Client: The binder covers a helix near the start of the target, plus a patch of strands and loops. The target is the growth inhibitor PemK from Faecalitalea cylindroides: MIQTSTIITIIHSRRHREMVRYGDVHWCSLPTYNDFILDKNRPCLIISNDFQNQGSSTVQVCPLTTSMKRMDLPCHVHTHCGVVRTEQILTIDKDTVGRRMGALSDAELRQVKTSLMVQLGIL

The starting design is an 88-residue minibinder: SKEKEKLLKKIQAKMKKLYDKFMEYEKENQAVLAALVAKFFASTSEKEKSKLAAKIIAVDAEWQKAEKEYDEANAKLDALRKKVAAMN

Co-folded model of the target and the binder:
Amino acid sequence: MIQTSTIITIIHSRRHREMVRYGDVHWCSLPTYNDFILDKNRPCLIISNDFQNQGSSTVQVCPLTTSMKRMDLPCHVHTHCGVVRTEQILTIDKDTVGRRMGALSDAELRQVKTSLMVQLGIL
Amino acid sequence: SKEKEKLLKKIQAKMKKLYDKFMEYEKENQAVLAALVAKFFASTSEKEKSKLAAKIIAVDAEWQKAEKEYDEANAKLDALRKKVAAMN
């Protein structure tokens, strides 16, 4: 009898995007031209504030890597999710942000904040 | 350490494989759901609408199950990654 209402509810629930929050790590679809790898999904830390994350079509991210050998620079923050490259600040479309992979601890995020401030010339 | 870094790479590779597989599943299911929904709204038969609604509900239920399974598998790998990252 009220099948249409049920179907509309399902449609709306499937259009709902996963919340994008500061400090979360998401899989992001990013292009790469520099290493012959065609795999575009990469972990990225959300560094934009939650007002932008909720209200804008774009977010700012920093990628993470596990392949950062022989580089121990202040712009590289070691976390349980990988090494955050704070020298690589990217603005990306929220449509390229995939599912949440994990989240940094408050301690790890404090280190990222300090590193970003240094990178941006604030400290 | 070198052994810790190697373990973290392996865990991340498993997480990526899990994610890539689930993303393919979601793409396929989105196409199936969209087709059923289009037929539901185009139909003028109450019997046909009822059958289509049942199929739509079933697809959504299977998708919810798959989402839970993905979330659980990802959470286990993330927890393991945290443990390995905490090793000396």
């Amino acid at each position: 009898m009220i099948q249409t209402s049920t179907i509309i509810t399902i449609i709306h629930s499937r259009r709902h995007r996963e919340m994008v929050r500061y400090g979360d790590v998401h899989w992001c679809s990013l292009p790469t031209y520099n290493d012959f790898i065609l795999d575009k999904n990469r972990p990225c830390l959300i560094i934009s504030n939650d007002f932008q994350n909720q209200g804008s079509s774009t977010v700012q991210v920093c990628p993470l890597t596990t392949s950062m050998k022989r580089m121990d620079l202040p712009c590289h923050v070691h976390t349980h999710c990988g090494v955050v490259r704070t020298e690589q600040i990217l603005t990306i479309d929220k449509d390229t942000v995939g599912r949440r992979m994990g989240a940094l601890s408050d301690a790890e995020l404090r280190q990222v904040k300090t590193s970003l401030m240094v990178q941006l010339g604030i400290l | 350490s070198k052994e810790k870094e190697k373990l973290l790479k392996k865990i991340q590779a498993k997480m990526k494989k899990l994610y890539d597989k689930f993303m393919e599943y979601e793409k396929e299911n989105q196409a199936v759901l969209a087709a059923l929904v289009a037929k539901f709204f185009a139909s003028t038969s109450e019997k046909e609408k009822s059958k289509l609604a049942a199929k739509i509900i079933a697809v959504d239920a299977e998708w919810q199950k798959a989402e839970k399974e993905y979330d659980e598998a990802n959470a286990k790998l993330d927890a393991l990654r945290k443990k390995v990252a905490a090793m000396n």

Consultant: Both binder helices meet that surface. The structures and binding effects we discuss all come from computation rather than measurement.

Client: What does Y19L+A53V+Y70N do to affinity?

Consultant: It sharply reduces predicted affinity. Binder Tyr19 lies against target Trp27, Asn41 and Arg99, Tyr70 against Arg99, and Ala53 against Gln3 and Ile7. The variant cannot be placed reliably, so blaming the lost rings is only an inference. The starting design remains the parent sequence, which changes only when a trial improves on it.

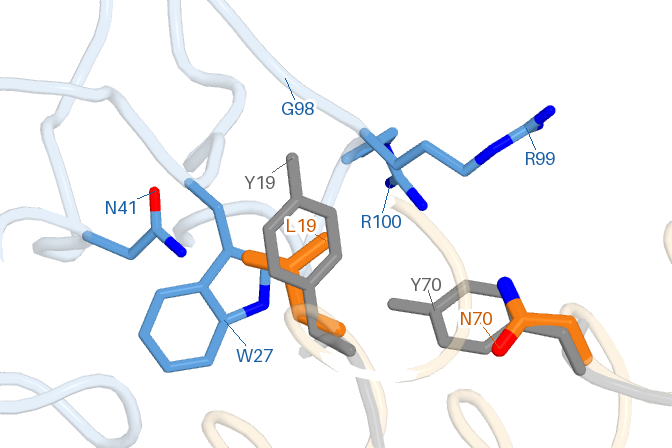
Y19L+Y70N laid onto the earlier pose near target Trp27, Asn41 and Arg99, with old side chains gray, new ones orange and target residues blue. These views use one predicted model apiece and draw its polar contacts as dashes; the text counts only contacts that most of the models share.

Client: If we introduce M15Y+D20H, should the binder improve?

Consultant: No, expect no meaningful change. Binder Tyr15 keeps methionine's contact with target Met101 and adds Trp27, while His20 trades a hydrogen bond to target Asn41 for contact with Asp39.

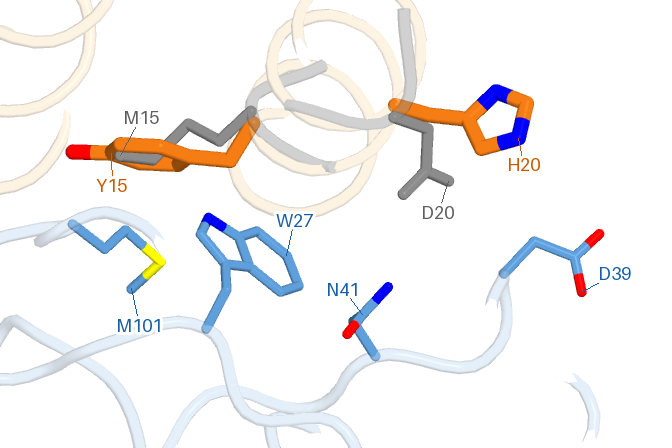
M15Y+D20H beside target Trp27, Asp39, Asn41 and Met101.

Client: Can K49E+D60Q+A85V out-bind the parent sequence?

Consultant: No, it is predicted to fall far short, and has no dependable pose. Glutamine removes the charge behind binder Asp60's salt bridge to target Arg14, but the edits beside target Gln3 and His80 could also contribute.

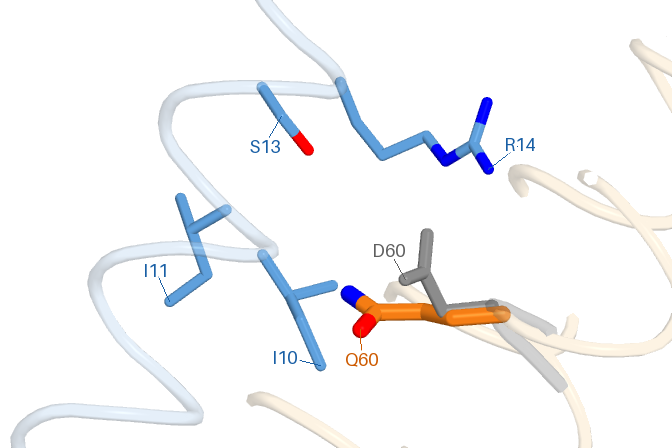
D60Q laid onto the earlier pose near target Ile10 and Arg14.

Client: True or false: E5Q+L33N changes binding very little.

Consultant: False; modelled binding deteriorates greatly. Binder Glu5 only grazes the target, whereas Leu33 rests on target Arg14. A short, polar asparagine may cover arginine's carbon chain poorly, though the new pose is too uncertain to tell.

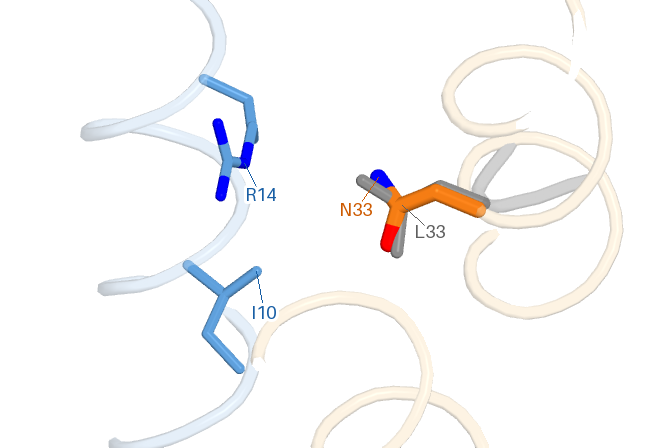
L33N laid onto the earlier pose near target Ile10 and Arg14.

Client: Is binding lower or higher after K9Y+F40M?

Consultant: Neither; the prediction is essentially the same. Binder position 9 still touches target Thr66. Methionine at 40 keeps target Ile7 but loses Gln3 and Thr4, suggesting some tolerance at this end.

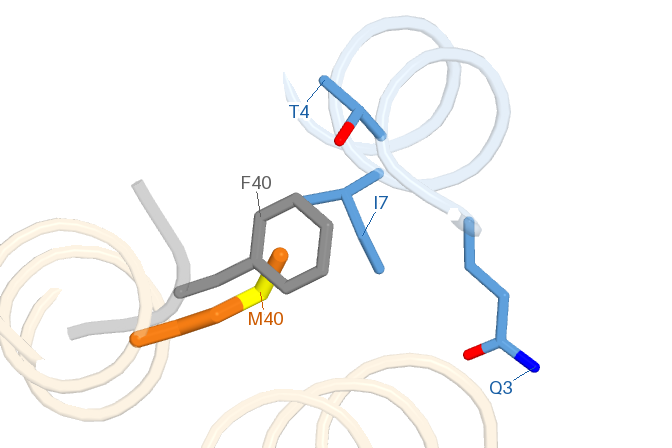
F40M beside target Gln3, Thr4 and Ile7.

Client: What does M15W+D60Y+R81Y do to affinity?

Consultant: It reduces computed affinity. Binder Trp15 adds contact with target Trp27, and Tyr81 with Thr66 and Gly82. However, position 81 loses its hydrogen bond to target His80's backbone, and Tyr60 bonds to target Ser13 instead of Arg14. Extra packing apparently fails to repay those losses.

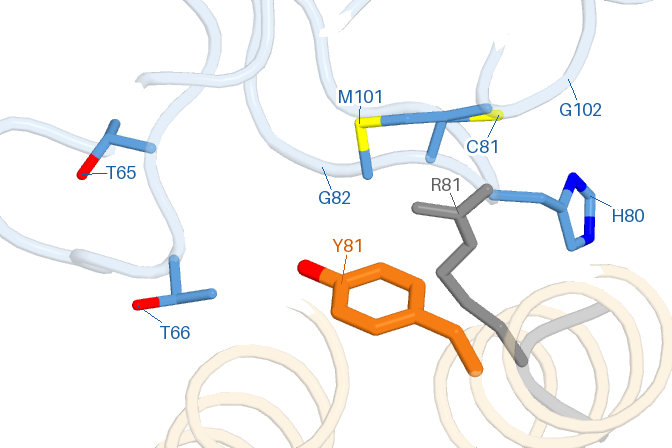
R81Y beside target Thr66, His80, Cys81 and Gly82.

Client: Should we expect improvement from Y19D+A53V?

Consultant: No, expect a steep decline. Binder Val53 keeps alanine's partners. Asp19 still touches target Trp27 and hydrogen-bonds to Asn41, but loses tyrosine's packing against Arg99. That site may prefer a broad ring to a small charged group, although valine's effect is not isolated.

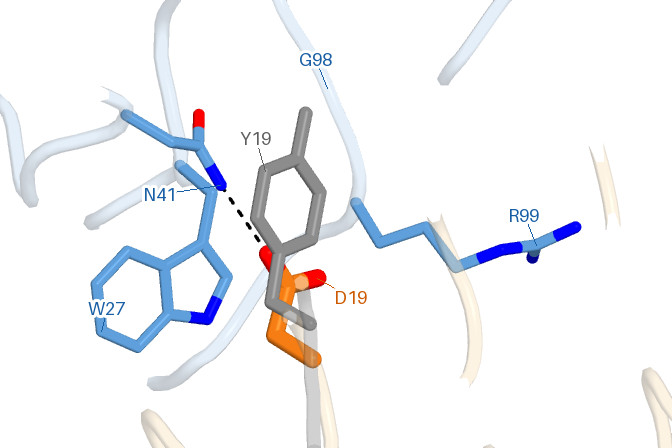
Y19D beside target Trp27, Asn41 and Arg99.

Client: Can Q12K+E67P beat the parent sequence?

Consultant: No, predicted binding is far weaker, with no reliable placement. Binder Gln12 normally touches target Thr66 and Met101, and Glu67 pairs with target Arg14 and Arg99. Proline removes that charge and may disrupt the second helix.

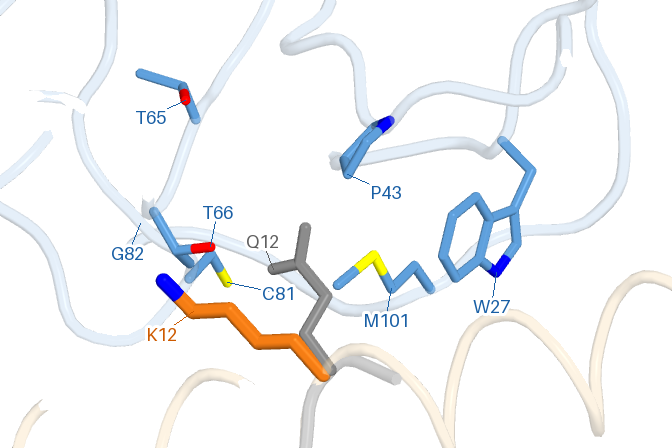
Q12K laid onto the earlier pose near target Thr66 and Met101.

Client: True or false: F40L+S50P+W63Q+R81K makes little difference.

Consultant: False; computed binding deteriorates badly. Binder Leu40 retains only target Ile7, Pro50 loses serine's hydrogen bond to target Gln3, and Gln63 still meets target Arg14. Binder Lys81 keeps the bond to target His80's backbone but loses arginine's packing. The damage may be cumulative.

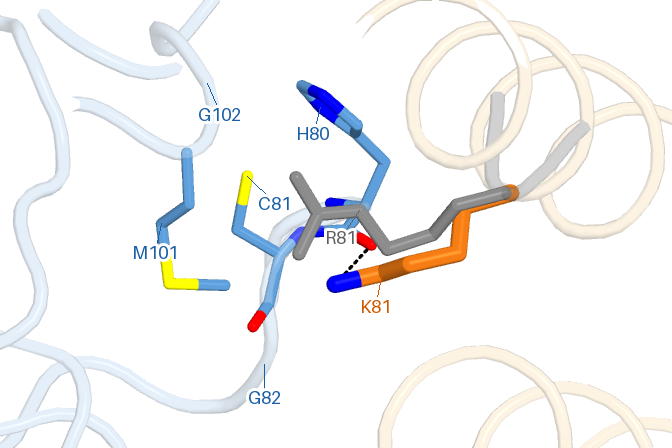
R81K beside target His80 and Cys81.

Client: Is binding lower or higher after Y19F+E26H+S50A+W63V?

Consultant: Lower, by prediction. The binder shifts, moving position 19 from target Trp27, Asn41 and Arg99 to Val25, Cys81 and Met101. Binder His26 replaces a salt bridge to target Arg99 with packing, while positions 50 and 63 keep their partners. No single cause stands out.

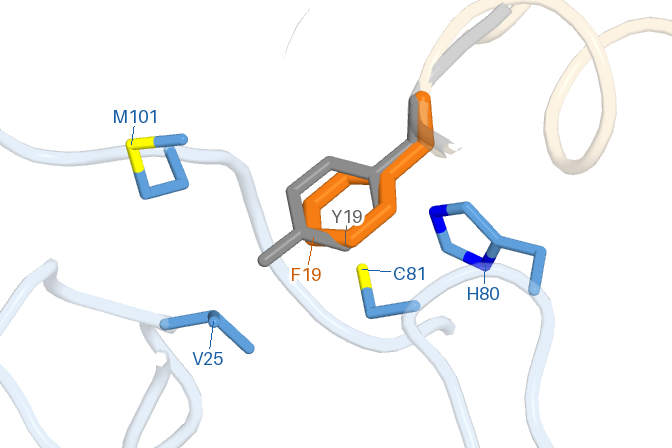
Y19F near target Val25, Cys81 and Met101, with the old binder laid onto the new pose.

Client: What does D78E+A85F do to affinity?

Consultant: It raises predicted affinity, and both edits enter the parent sequence. Late in the second helix, binder Asp78 hardly reaches the target; the longer glutamate touches target Gly102 and hydrogen-bonds to Ala103's backbone. Binder Phe85 extends alanine's contact with target His80 to Thr79. Greater reach plausibly helps at either position.

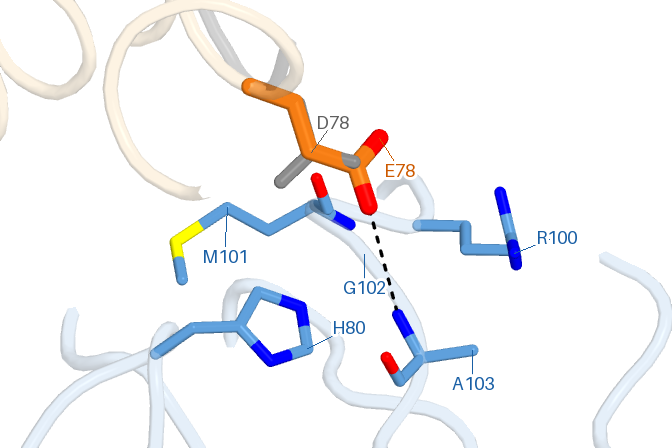
D78E beside target His80, Gly102 and Ala103.

Client: If we introduce K49L+R81L+F85M, should the binder improve?

Consultant: Yes, improvement is expected, and all three carry forward. Binder Leu49 only brushes target Gln3, and Met85 keeps phenylalanine's partners. Binder Leu81 still touches target His80, while binder Gln12 takes over arginine's hydrogen bond to that residue's backbone. These contacts do not clearly explain the gain.

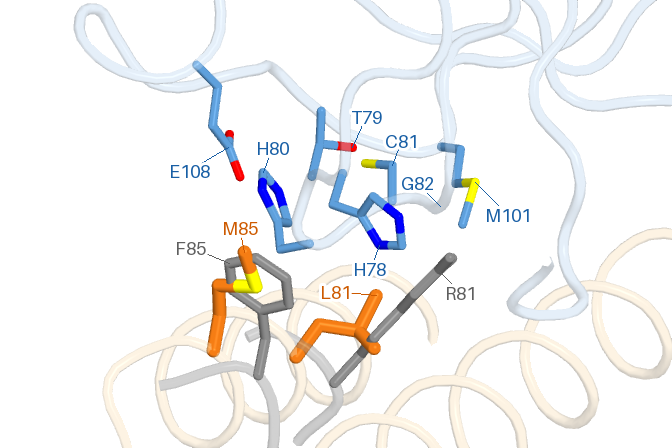
F85M+R81L beside target Thr79, His80 and Cys81.

Client: Can Q12W+Y19H out-bind that parent sequence?

Consultant: No, they tie in the prediction. Binder Trp12 reaches beyond glutamine's contacts to target Pro43, Leu64, Thr65 and Met101. Binder His19 keeps target Trp27 and Arg99 but loses Asn41, and positions 81 and 85 lose some packing. Gains and losses may cancel.

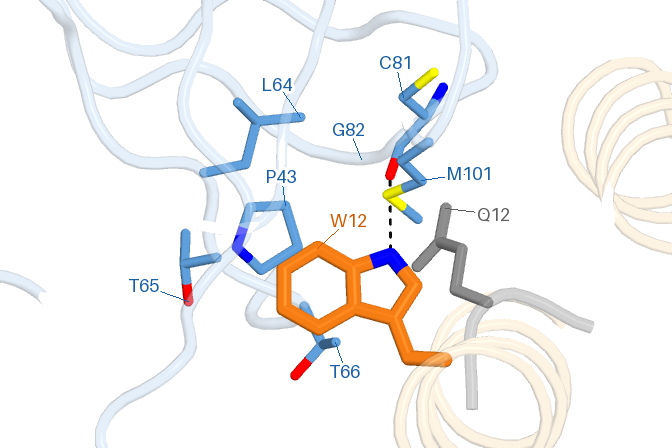
Q12W among target Pro43, Leu64, Thr65, Cys81 and Met101.

Client: True or false: A53G+E67K+M85Q changes binding very little.

Consultant: False; expect much poorer binding. Binder Lys67 replaces salt bridges to target Arg14 and Arg99 with a positive charge beside Arg99, probably causing repulsion. Binder Gly53 also loses packing and may loosen the helix, while Gln85 loses target Thr79.

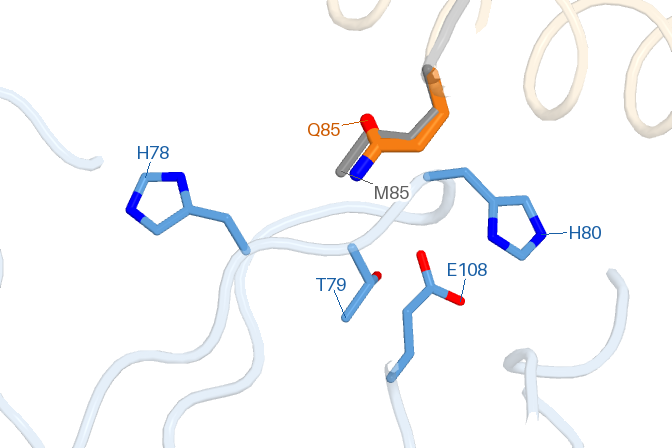
M85Q beside target His78, Thr79 and His80.

Client: Is binding lower or higher after Q12W+D60N+W63Y+M85F?

Consultant: Higher, as modelled, so this becomes the parent sequence. Binder Trp12 again nestles among target Pro43, Leu64 and Met101, hydrogen-bonding to Cys81's backbone. Binder Asn60 holds target Arg14 by a hydrogen bond without the salt bridge, Tyr63 adds one to target Arg99, and Phe85 reaches target His78. Tryptophan's large ring and NH may suit its site, but the credit belongs to the combination.

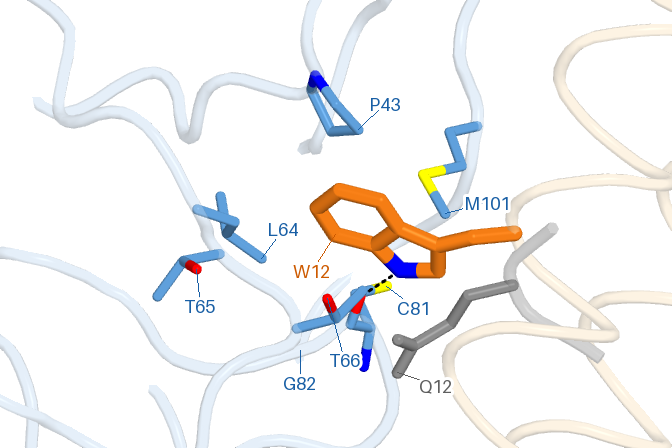
Q12W among target Pro43, Leu64, Thr66, Cys81 and Met101.

Client: What does L8V+E26D+S50G do to affinity?

Consultant: It leaves predicted affinity about the same, so nothing carries forward. Binder Val8 keeps target Thr66 but loses Gly82, and Gly50 just skims target Gln3. The shorter Asp26 loses the salt bridge to target Arg99, but binder Asp71 forms one, perhaps compensating.

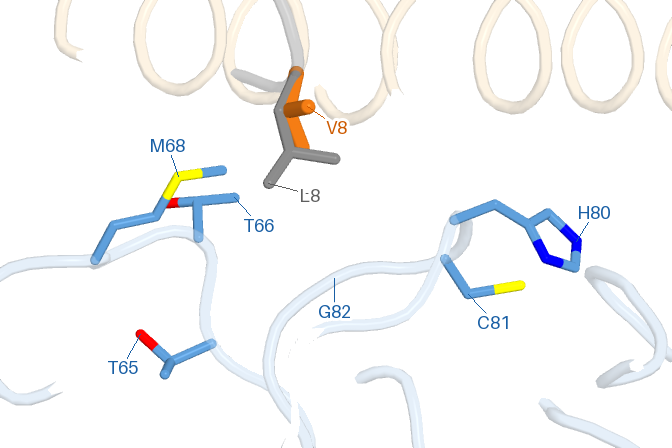
L8V beside target Thr66 and Gly82.

Client: Which design is best overall?

Consultant: The one carrying Q12W+K49L+D60N+W63Y+D78E+R81L+A85F, predicted to bind far better than the start, with a confidently modelled interface: SKEKEKLLKKIWAKMKKLYDKFMEYEKENQAVLAALVAKFFASTSEKELSKLAAKIIAVNAEYQKAEKEYDEANAKLEALLKKVFAMN

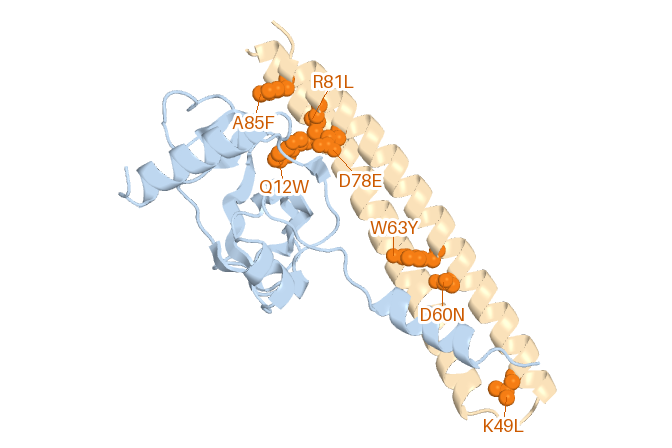
The final complex, with the target pale blue, the binder pale orange and side chains that differ from the start as orange spheres.

Client: What does this target want from a binder?

Consultant: The predictions favor aromatic side chains over its strands and loops: binder Trp12 near target Pro43 and Met101, Tyr19 against target Trp27 and Arg99, and Phe85 by target His80, where methionine also serves. Nearby, they favor binder Leu81 for packing and Glu78 for reaching the target backbone. Nonpolar binder residues at 33, 37, 40, 41 and 56 cover the target helix's Ile7, Ile10 and Ile11. Target Arg14 and Arg99 suit acidic or hydrogen-bonding partners such as binder Asn60, Tyr63 and Glu67.

The predictions disfavor designs that lose the ring at binder position 19, make 33 polar, put a positive charge at 67 or add proline to the second helix. Every trial combines edits, so these preferences remain inferences.